# A nanobody against a sponge death domain-containing protein

The target, a death domain-containing protein from Amphimedon queenslandica: TLTIKDLVDIIRVLKDGNFQTTKWLNLGLYLGLIHNDLKVIETNYPRDAERCLRECLAKWLTDDIEATWNKLTIAVGEVGETSVAEYIHV

The starting nanobody: EVQLVESGGGLVQAGGSLRLSCAASGSTSSIYMMGWYRQAPGKQRVVVASITDEGYIIYSNSVKGRFTISRDNAKNTVYLQMNSLKPEDTAVYYCWLRSYNYKYYWGQGTQVTVSS

Structure prediction before any mutation:
């Protein structure tokens, strides 16, 4: 189970896998977050996709008590980042 | 629990149109996100289109501009209007939904076949 302590590692893995940061909002939806909460993040950090991605992941890790690498892998694949999803799985 | 029933699939010529429907029944007050996956023989399933209860829509790049997703919250039904169909759109299309509590449900699938 992943927690906020894992945030740095998750960000590093996504960066190393070349995850497109502009897909952060859709990633949040497929992780289980709701659109209105993601819009708050976007409003707080306009035009800063890297910060929005970090805040989105932090909210997920705080809100989902059953967060896992497998859930992240699935969501990354669902936003179309298949090569990134395969990178995480290894 | 939630049950999903798809309809509207079939055989169509390239360039044609089909409209898929999927009705949800059961514990429908918790439905947040609905959408469509497709799976061609021997391929991984892929997301086609999704819509949230607020009306936020996601399309895959392969269908953007050709497919339109919509939703009738009063009927707990999601629709996929598929225009300008191509042979590569041939697949089994699965309706799915996600609840607010991280639960996912899938339908039985409906075959769409696009001949050239």
């Amino acid at each position: 189970t992943l927690t906020i302590k894992d945030l740095v590692d998750i960000i590093r893995v996504l960066k190393d896998g070349n995850f497109q940061t502009t897909k952060w909002l859709n990633l949040g939806l497929y992780l289980g977050l709701i659109h209105n909460d993601l819009k708050v993040i976007e409003t707080n950090y306009p035009r800063d996709a890297e910060r929005c991605l970090r805040e989105c992941l932090a909210k997920w890790l705080t809100d989902d008590i059953e967060a896992t690498w497998n859930k992240l892998t699935i969501a990354v694949g669902e936003v179309g980042e298949t090569s990134v999803a395969e990178y995480i799985h290894v | 629990e939630v049950q999903l029933v798809e309809s509207g699939g079939g055989l169509v010529q390239a360039g044609g149109s089909l409209r898929l429907s999927c009705a949800a029944s059961g514990s429908t007050s918790s439905i947040y996100m609905m959408g469509w996956y497709r799976q061609a023989p021997g391929k991984q399933r892929v997301v086609v289109a999704s819509i949230t209860d607020e009306g936020y829509i996601i399309y895959s790049n392969s269908v953007k501009g050709r497919f339109t997703i919509s939703r009738d919250n009063a009927k707990n039904t999601v629709y996929l209007q598929m225009n300008s169909l191509k042979p590569e759109d041939t697949a089994v299309y699965y309706c799915w939904l996600r609840s607010y509590n991280y639960k996912y449900y899938w339908g039985q699938g409906t075959q769409v076949t696009v001949s050239s």

The site spans target Leu25 to His35, running from a helix through a short loop (Gly32 to Ile34) into another helix, with Lys39, Lys71 and Glu78 nearby. All mutations are in the binder, and numbering is sequential along each chain, not by an antibody scheme. Every structure and outcome here is computed, not measured.

## CDR2 and CDR3 across the site

Problem: Are glutamate 54 to aspartate and tyrosine 104 to aspartate likely to make the binder stickier?

Solution: Yes, it is predicted to be stickier. In CDR2, binder Glu54 reaches the backbone of target Asn36, whereas the shorter Asp54 touches and hydrogen-bonds to target His35. In CDR3, Asp104 gives up the tyrosine's bond to the target Tyr30 backbone. Neighbouring contacts also rearrange, so neither mutation can take sole credit. Both carry forward in the best design so far.

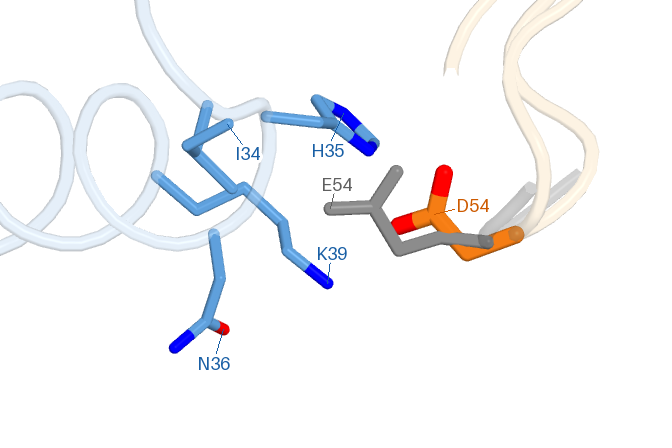
Glutamate 54 to aspartate beside target His35 and Asn36, with the old side chain gray, the new one orange and target residues blue. Dashes in these pictures mark polar contacts in a single prediction; the description keeps to bonds found in a majority of the models.

Problem: Will the target be bound less tightly after aspartate 54 to tyrosine?

Solution: Yes, far less tightly in the prediction, which finds no reliable pose. A bulky, neutral ring probably cannot reproduce the small carboxylate's fit against target His35.

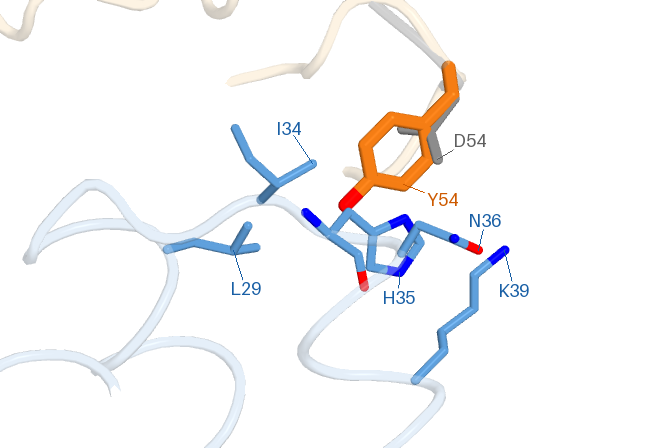
Aspartate 54 to tyrosine, overlaid on the earlier pose near target His35 and Asn36.

Problem: Would isoleucine 58 to arginine with tyrosine 100 to histidine be considered affinity-maturing?

Solution: No, predicted affinity erodes sharply, and the binder's placement becomes uncertain. Binder Ile58 lies against target Asn26, Leu29 and Tyr30, while binder Tyr100 covers target Ile34. These largely nonpolar surfaces may suit neither a charge nor a smaller polar ring, though either mutation could be responsible.

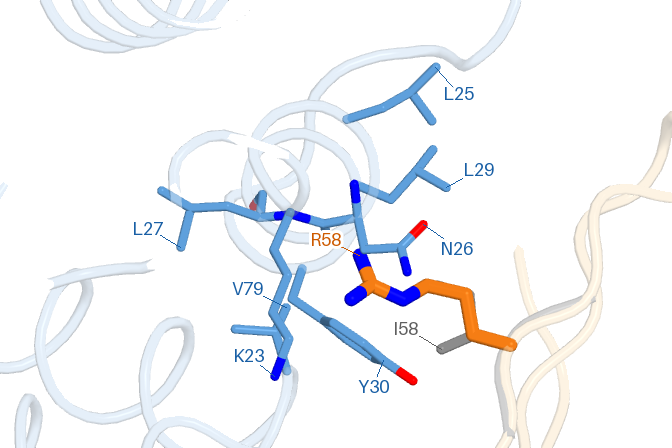
Isoleucine 58 to arginine, overlaid on the earlier pose near target Asn26, Leu29 and Tyr30.

Problem: Is the effect of aspartate 54 to arginine with tyrosine 56 to leucine enhancing, neutral or detrimental?

Solution: Strongly detrimental to predicted affinity, with no dependable pose. Binder Tyr56 rests on target Leu25, Leu29 and His35 and hydrogen-bonds to target Asn26. Leucine lacks its ring and hydroxyl, while arginine reverses the charge beside target His35. The two effects cannot be separated.

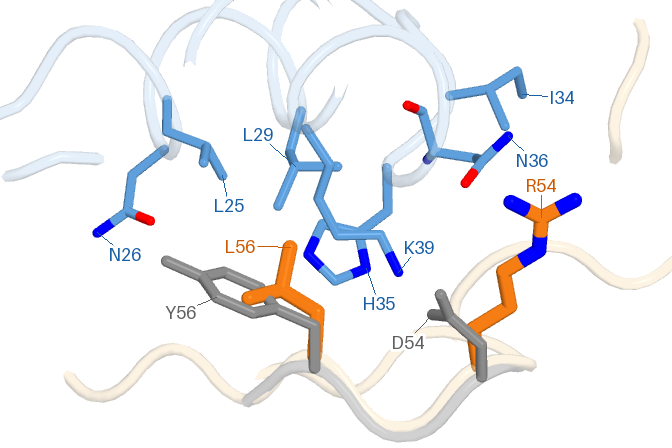
Aspartate 54 to arginine and tyrosine 56 to leucine, overlaid on the earlier pose near target Asn26, Leu29 and His35.

## Around target Leu29 and Tyr30

Problem: Is arginine 98 to lysine likely to make the binder stickier?

Solution: No, it is likely less sticky. Arg98, in CDR3, hydrogen-bonds to the target Tyr30 backbone, but lysine only leans on target Gly32. Binder Trp96 gains contact with target Tyr30, while binder Thr52 and Ile58 lose target Leu29. Positive charge alone seems insufficient without arginine's reach and bonding geometry.

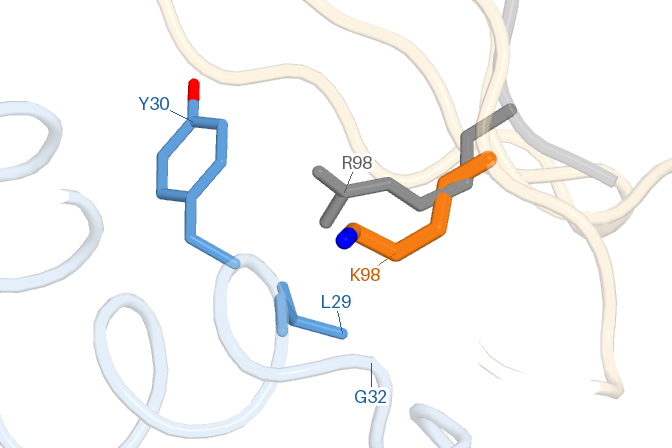
Arginine 98 to lysine beside target Leu29, Tyr30 and Gly32.

Problem: Will the target be bound less tightly after tyrosine 56 to isoleucine?

Solution: Yes, predicted binding is much weaker, and no convincing pose emerges. Isoleucine is hydrophobic, but it probably cannot span target Leu25, Leu29 and His35, and its side chain cannot hydrogen-bond to target Asn26.

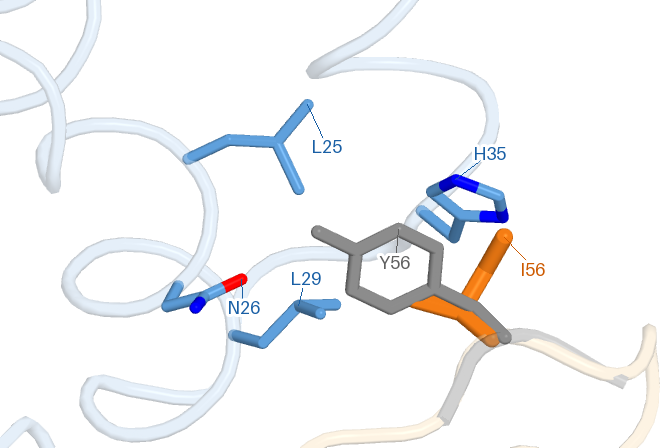
Tyrosine 56 to isoleucine, overlaid on the earlier pose near target Leu25, Asn26, Leu29 and His35.

Problem: Would tyrosine 56 to valine count as affinity-maturing?

Solution: No, computed affinity falls steeply. Of the tyrosine's target partners, valine keeps only His35. Binder Thr52 also loses target Leu29, and binder Asp54 sits less snugly on target His35, suggesting that the ring supports its CDR2 neighbours.

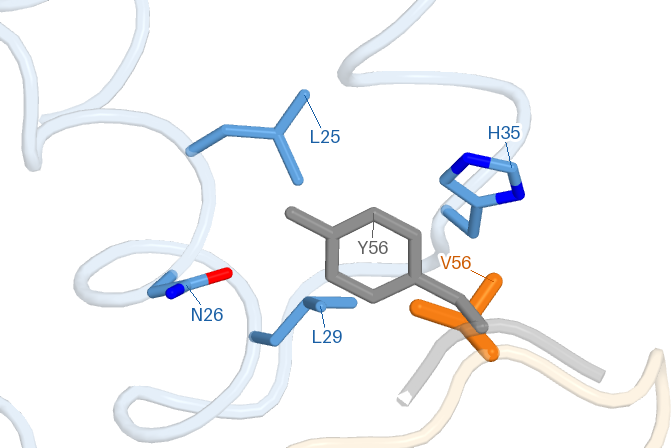
Tyrosine 56 to valine beside target Leu25, Asn26, Leu29 and His35.

Problem: How should threonine 52 to valine with isoleucine 58 to valine be classified: enhancing, neutral or detrimental?

Solution: Detrimental to predicted affinity. Binder Val52 touches target Leu29 just as threonine does. Binder Val58 keeps target Asn26 and Tyr30 but no longer reaches Leu29. That gap is a plausible cause, although the missing threonine hydroxyl could also matter.

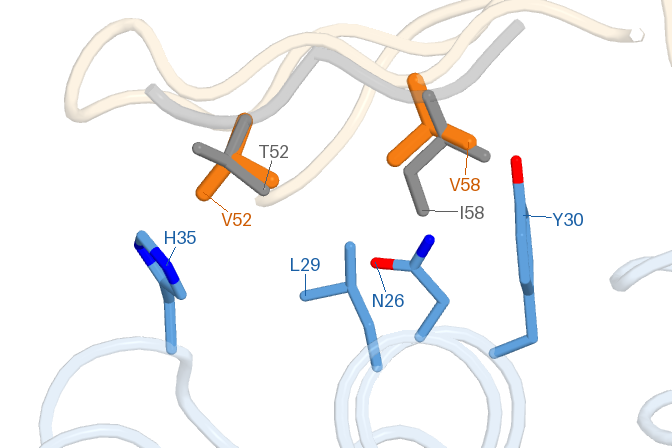
Threonine 52 to valine and isoleucine 58 to valine beside target Asn26, Leu29 and Tyr30.

Problem: Is threonine 52 to leucine likely to make the binder stickier?

Solution: No, it is expected to be less sticky. Leucine keeps target Leu29 and adds target His35, but binder Asp54 no longer nestles against that histidine, and binder Tyr32 and Tyr100 both lose target Ile34. The extra bulk appears to displace its neighbours.

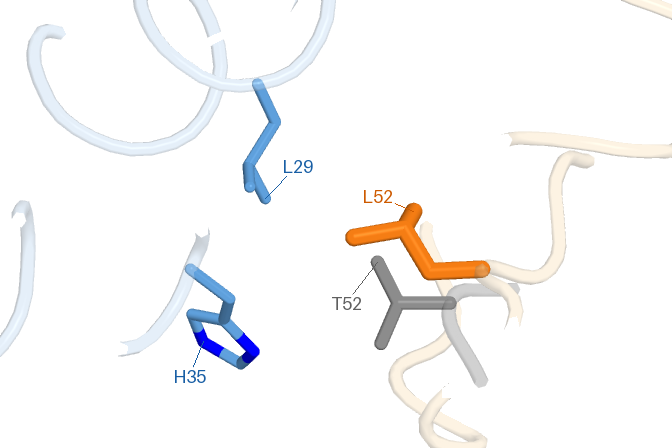
Threonine 52 to leucine beside target Leu29 and His35.

## The Gly32 loop and its flanking helices

Problem: Will the target be bound less tightly after tyrosine 102 to leucine?

Solution: Yes, less tightly by prediction. Both side chains lie on target Gly32, though binder Met33 loses target Tyr30 in the variant. A flat ring may suit the exposed glycine backbone better, but the contacts explain little here.

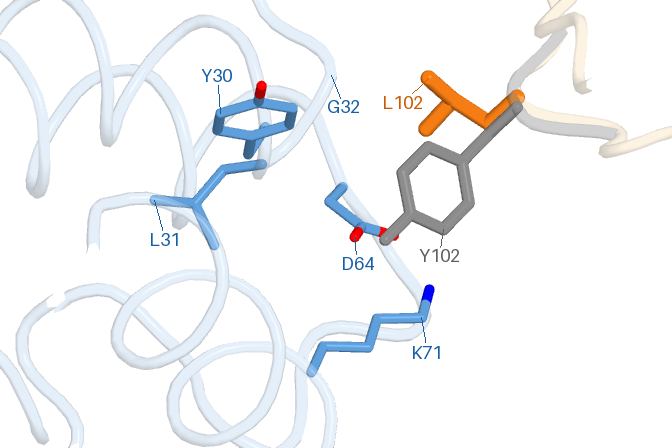
Tyrosine 102 to leucine near target Leu31, Gly32 and Lys71.

Problem: Would tyrosine 56 to histidine with tyrosine 102 to alanine be considered affinity-maturing?

Solution: No, modelled affinity erodes greatly. Binder His56 keeps the bond to target Asn26 and the contact with target His35, but loses target Leu25 and Leu29. Binder Ala102 makes no lasting contact, the pose moves, and binder Ser50 no longer presses on target Tyr30. Lost ring surface at either position could be the cause.

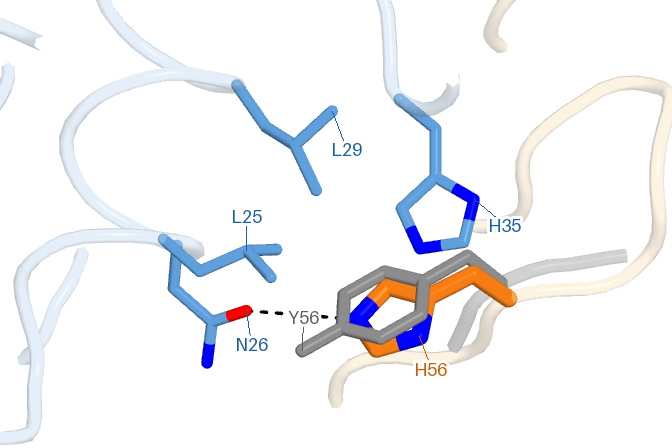
Tyrosine 56 to histidine beside target Leu25, Asn26, Leu29 and His35.

Problem: Is methionine 33 to tryptophan enhancing, neutral or detrimental?

Solution: Severely detrimental to predicted affinity, with no trustworthy pose. Met33, in CDR1, fits against target Leu29 and Tyr30. A space that accepts a slim, flexible chain is probably too tight for a rigid double ring.

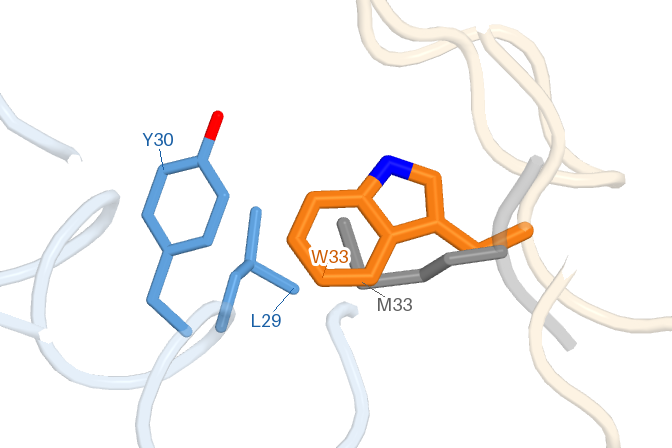
Methionine 33 to tryptophan beside target Leu29 and Tyr30.

Problem: Is tyrosine 32 to aspartate likely to make the binder stickier?

Solution: No, it is likely far less sticky, and the model cannot place it with confidence. Tyr32, in CDR1, touches target Leu29 and Ile34 and hydrogen-bonds to the backbone of target Leu33 and His35. Aspartate is presumably too short for that job, and brings charge to a greasy surface.

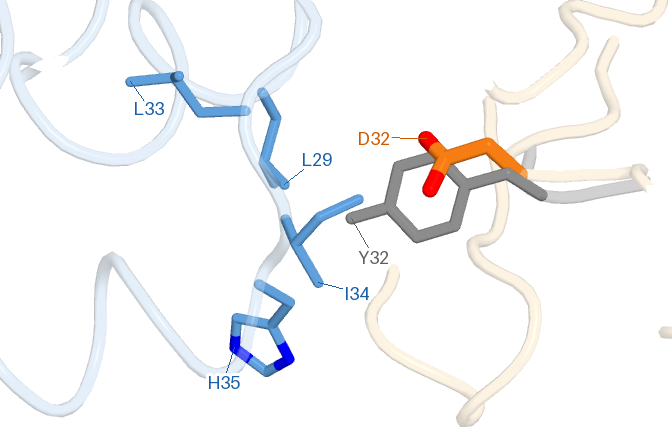
Tyrosine 32 to aspartate, overlaid on the earlier pose near target Leu29, Leu33, Ile34 and His35.

Problem: Will the target be bound less tightly after tyrosine 32 to leucine with tyrosine 56 to proline?

Solution: Yes, far less tightly in the model, which gives no firm pose. The tyrosines combine packing with hydrogen bonding on either side of target His35, and neither new side chain can do both. Proline may also distort CDR2. This variant cannot show whether binder position 32 tolerates leucine alone.

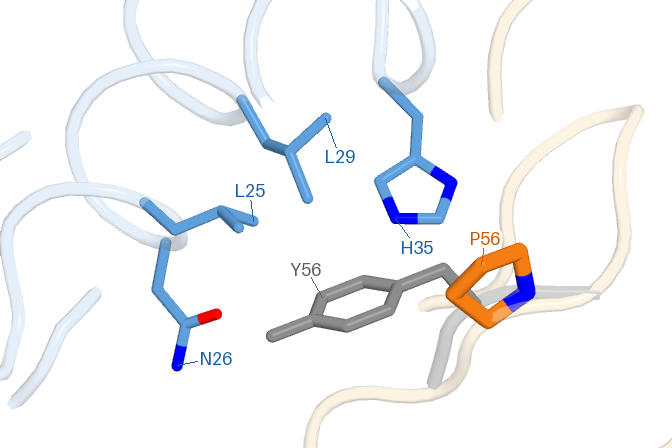
Tyrosine 56 to proline, overlaid on the earlier pose near target Leu25, Asn26, Leu29 and His35.

Problem: Would threonine 52 to leucine with tyrosine 56 to phenylalanine count as affinity-maturing?

Solution: No, predicted affinity drops heavily. Phenylalanine keeps target Leu25, Leu29 and His35 but loses the bond to target Asn26. Binder Leu52 again reaches target His35, apparently at binder Asp54's expense. The drop exceeds that with Leu52 alone, suggesting that the tyrosine hydroxyl matters.

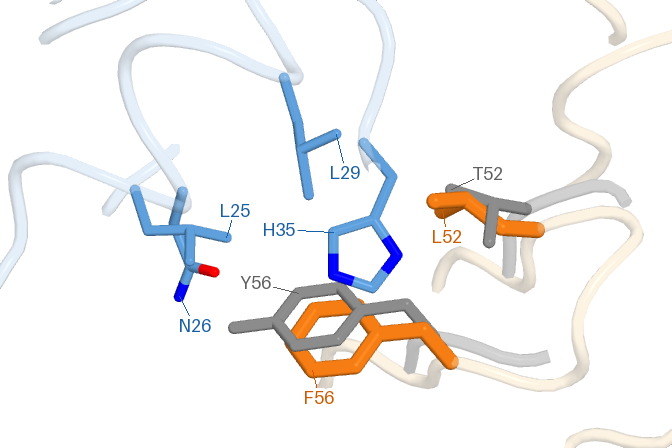
Threonine 52 to leucine and tyrosine 56 to phenylalanine beside target Asn26, Leu29 and His35.

## Along CDR3

Problem: Is tyrosine 100 to leucine enhancing, neutral or detrimental?

Solution: Highly detrimental to computed affinity, leaving the pose unresolved. The tyrosine's only steady partner is target Ile34, which leucine might seem to suit. Its broad ring may cover that residue better or help shape CDR3, but the contacts do not account for so large a loss.

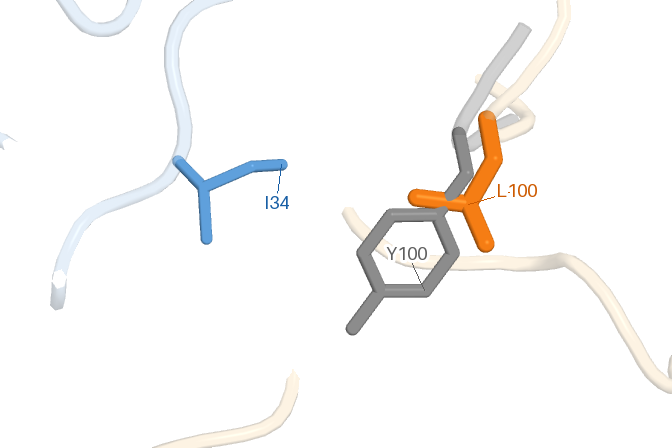
Tyrosine 100 to leucine, overlaid on the earlier pose near target Ile34.

Problem: Are arginine 98 to asparagine and aspartate 104 to glycine likely to make the binder stickier?

Solution: No, it is likely less sticky. Asparagine only grazes target Leu29, Tyr30 and Gly32, without arginine's backbone bond, and binder Ile58 loses target Leu29. Neither residue at binder position 104 holds a steady contact. The lost bond echoes the lysine variant, though glycine could also loosen CDR3.

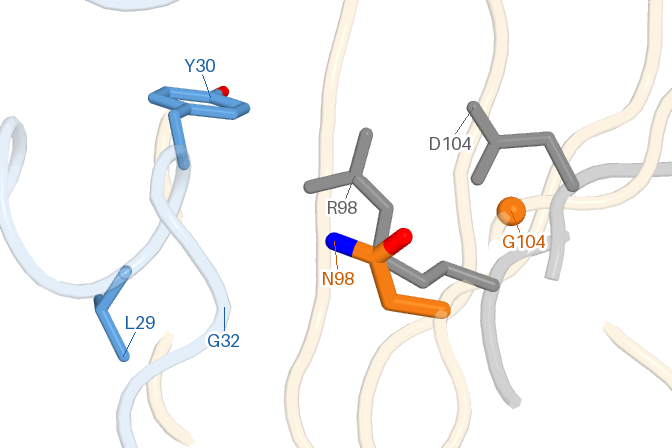
Arginine 98 to asparagine and aspartate 104 to glycine, with target Leu29, Tyr30 and Gly32.

Problem: Will the target be bound less tightly after serine 99 to threonine?

Solution: No, it is predicted to be bound more tightly. Neither side chain steadily touches the target, and binder Tyr32 even loses its bond to the target Leu33 backbone, so contacts do not explain the gain. Threonine's branching may steady CDR3. The mutation carries forward in the best design so far.

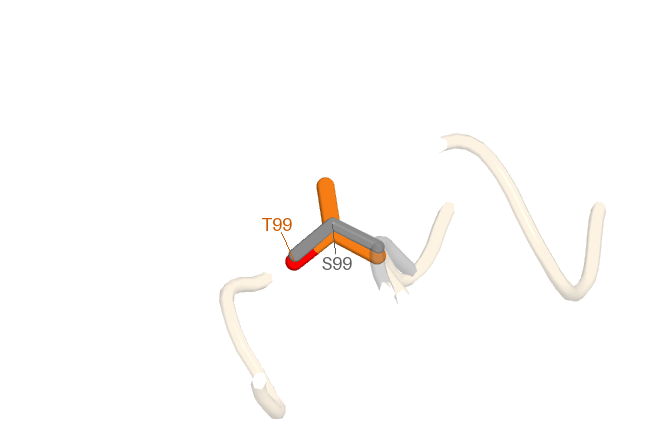
Serine 99 to threonine, with no target residue close enough to be drawn.

## What the target wants

The best design overall carries glutamate 54 to aspartate, serine 99 to threonine and tyrosine 104 to aspartate. It has a confidently modelled interface and is predicted to bind far better than the starting nanobody.

Its sequence: EVQLVESGGGLVQAGGSLRLSCAASGSTSSIYMMGWYRQAPGKQRVVVASITDDGYIIYSNSVKGRFTISRDNAKNTVYLQMNSLKPEDTAVYYCWLRTYNYKDYWGQGTQVTVSS

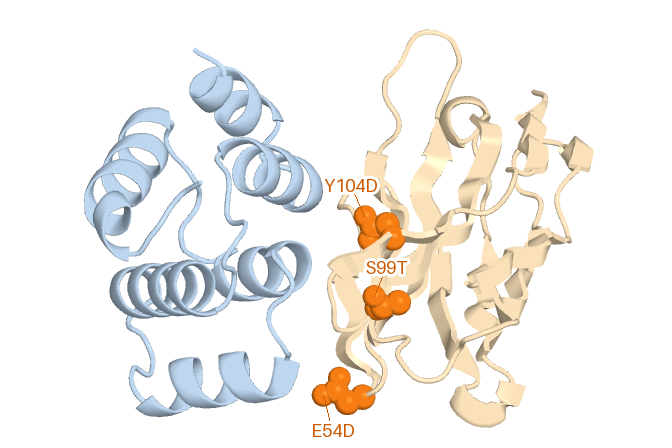
The final complex, with the target pale blue, the binder pale orange and the side chains that differ from the start as orange spheres.

The predictions favor a close-fitting cover over target Leu29 and Tyr30: flexible Met33, small Thr52 and nonpolar Ile58 from the binder. Beside them, binder Tyr56 appears to need both its ring, for target Leu25, Leu29 and His35, and its hydroxyl, for target Asn26.

Along the target's loop, they favor tyrosines: binder Tyr32 and Tyr100 on target Ile34, and binder Tyr102 over target Leu31, Gly32 and Lys71. The preferred polar partners are binder Asp54 for target His35 and binder Arg98 for the target Tyr30 backbone, with binder Thr99 helping without direct contact. Binder Ser50 also bonds to target Tyr30, and framework Tyr37 and Val47 meet target Glu78, though these positions are untested.

The predictions argue against extra bulk at binder positions 33, 52 and 54, against replacing Arg98, and against trading the tyrosines at 32, 56, 100 and 102 for smaller side chains, even hydrophobic ones.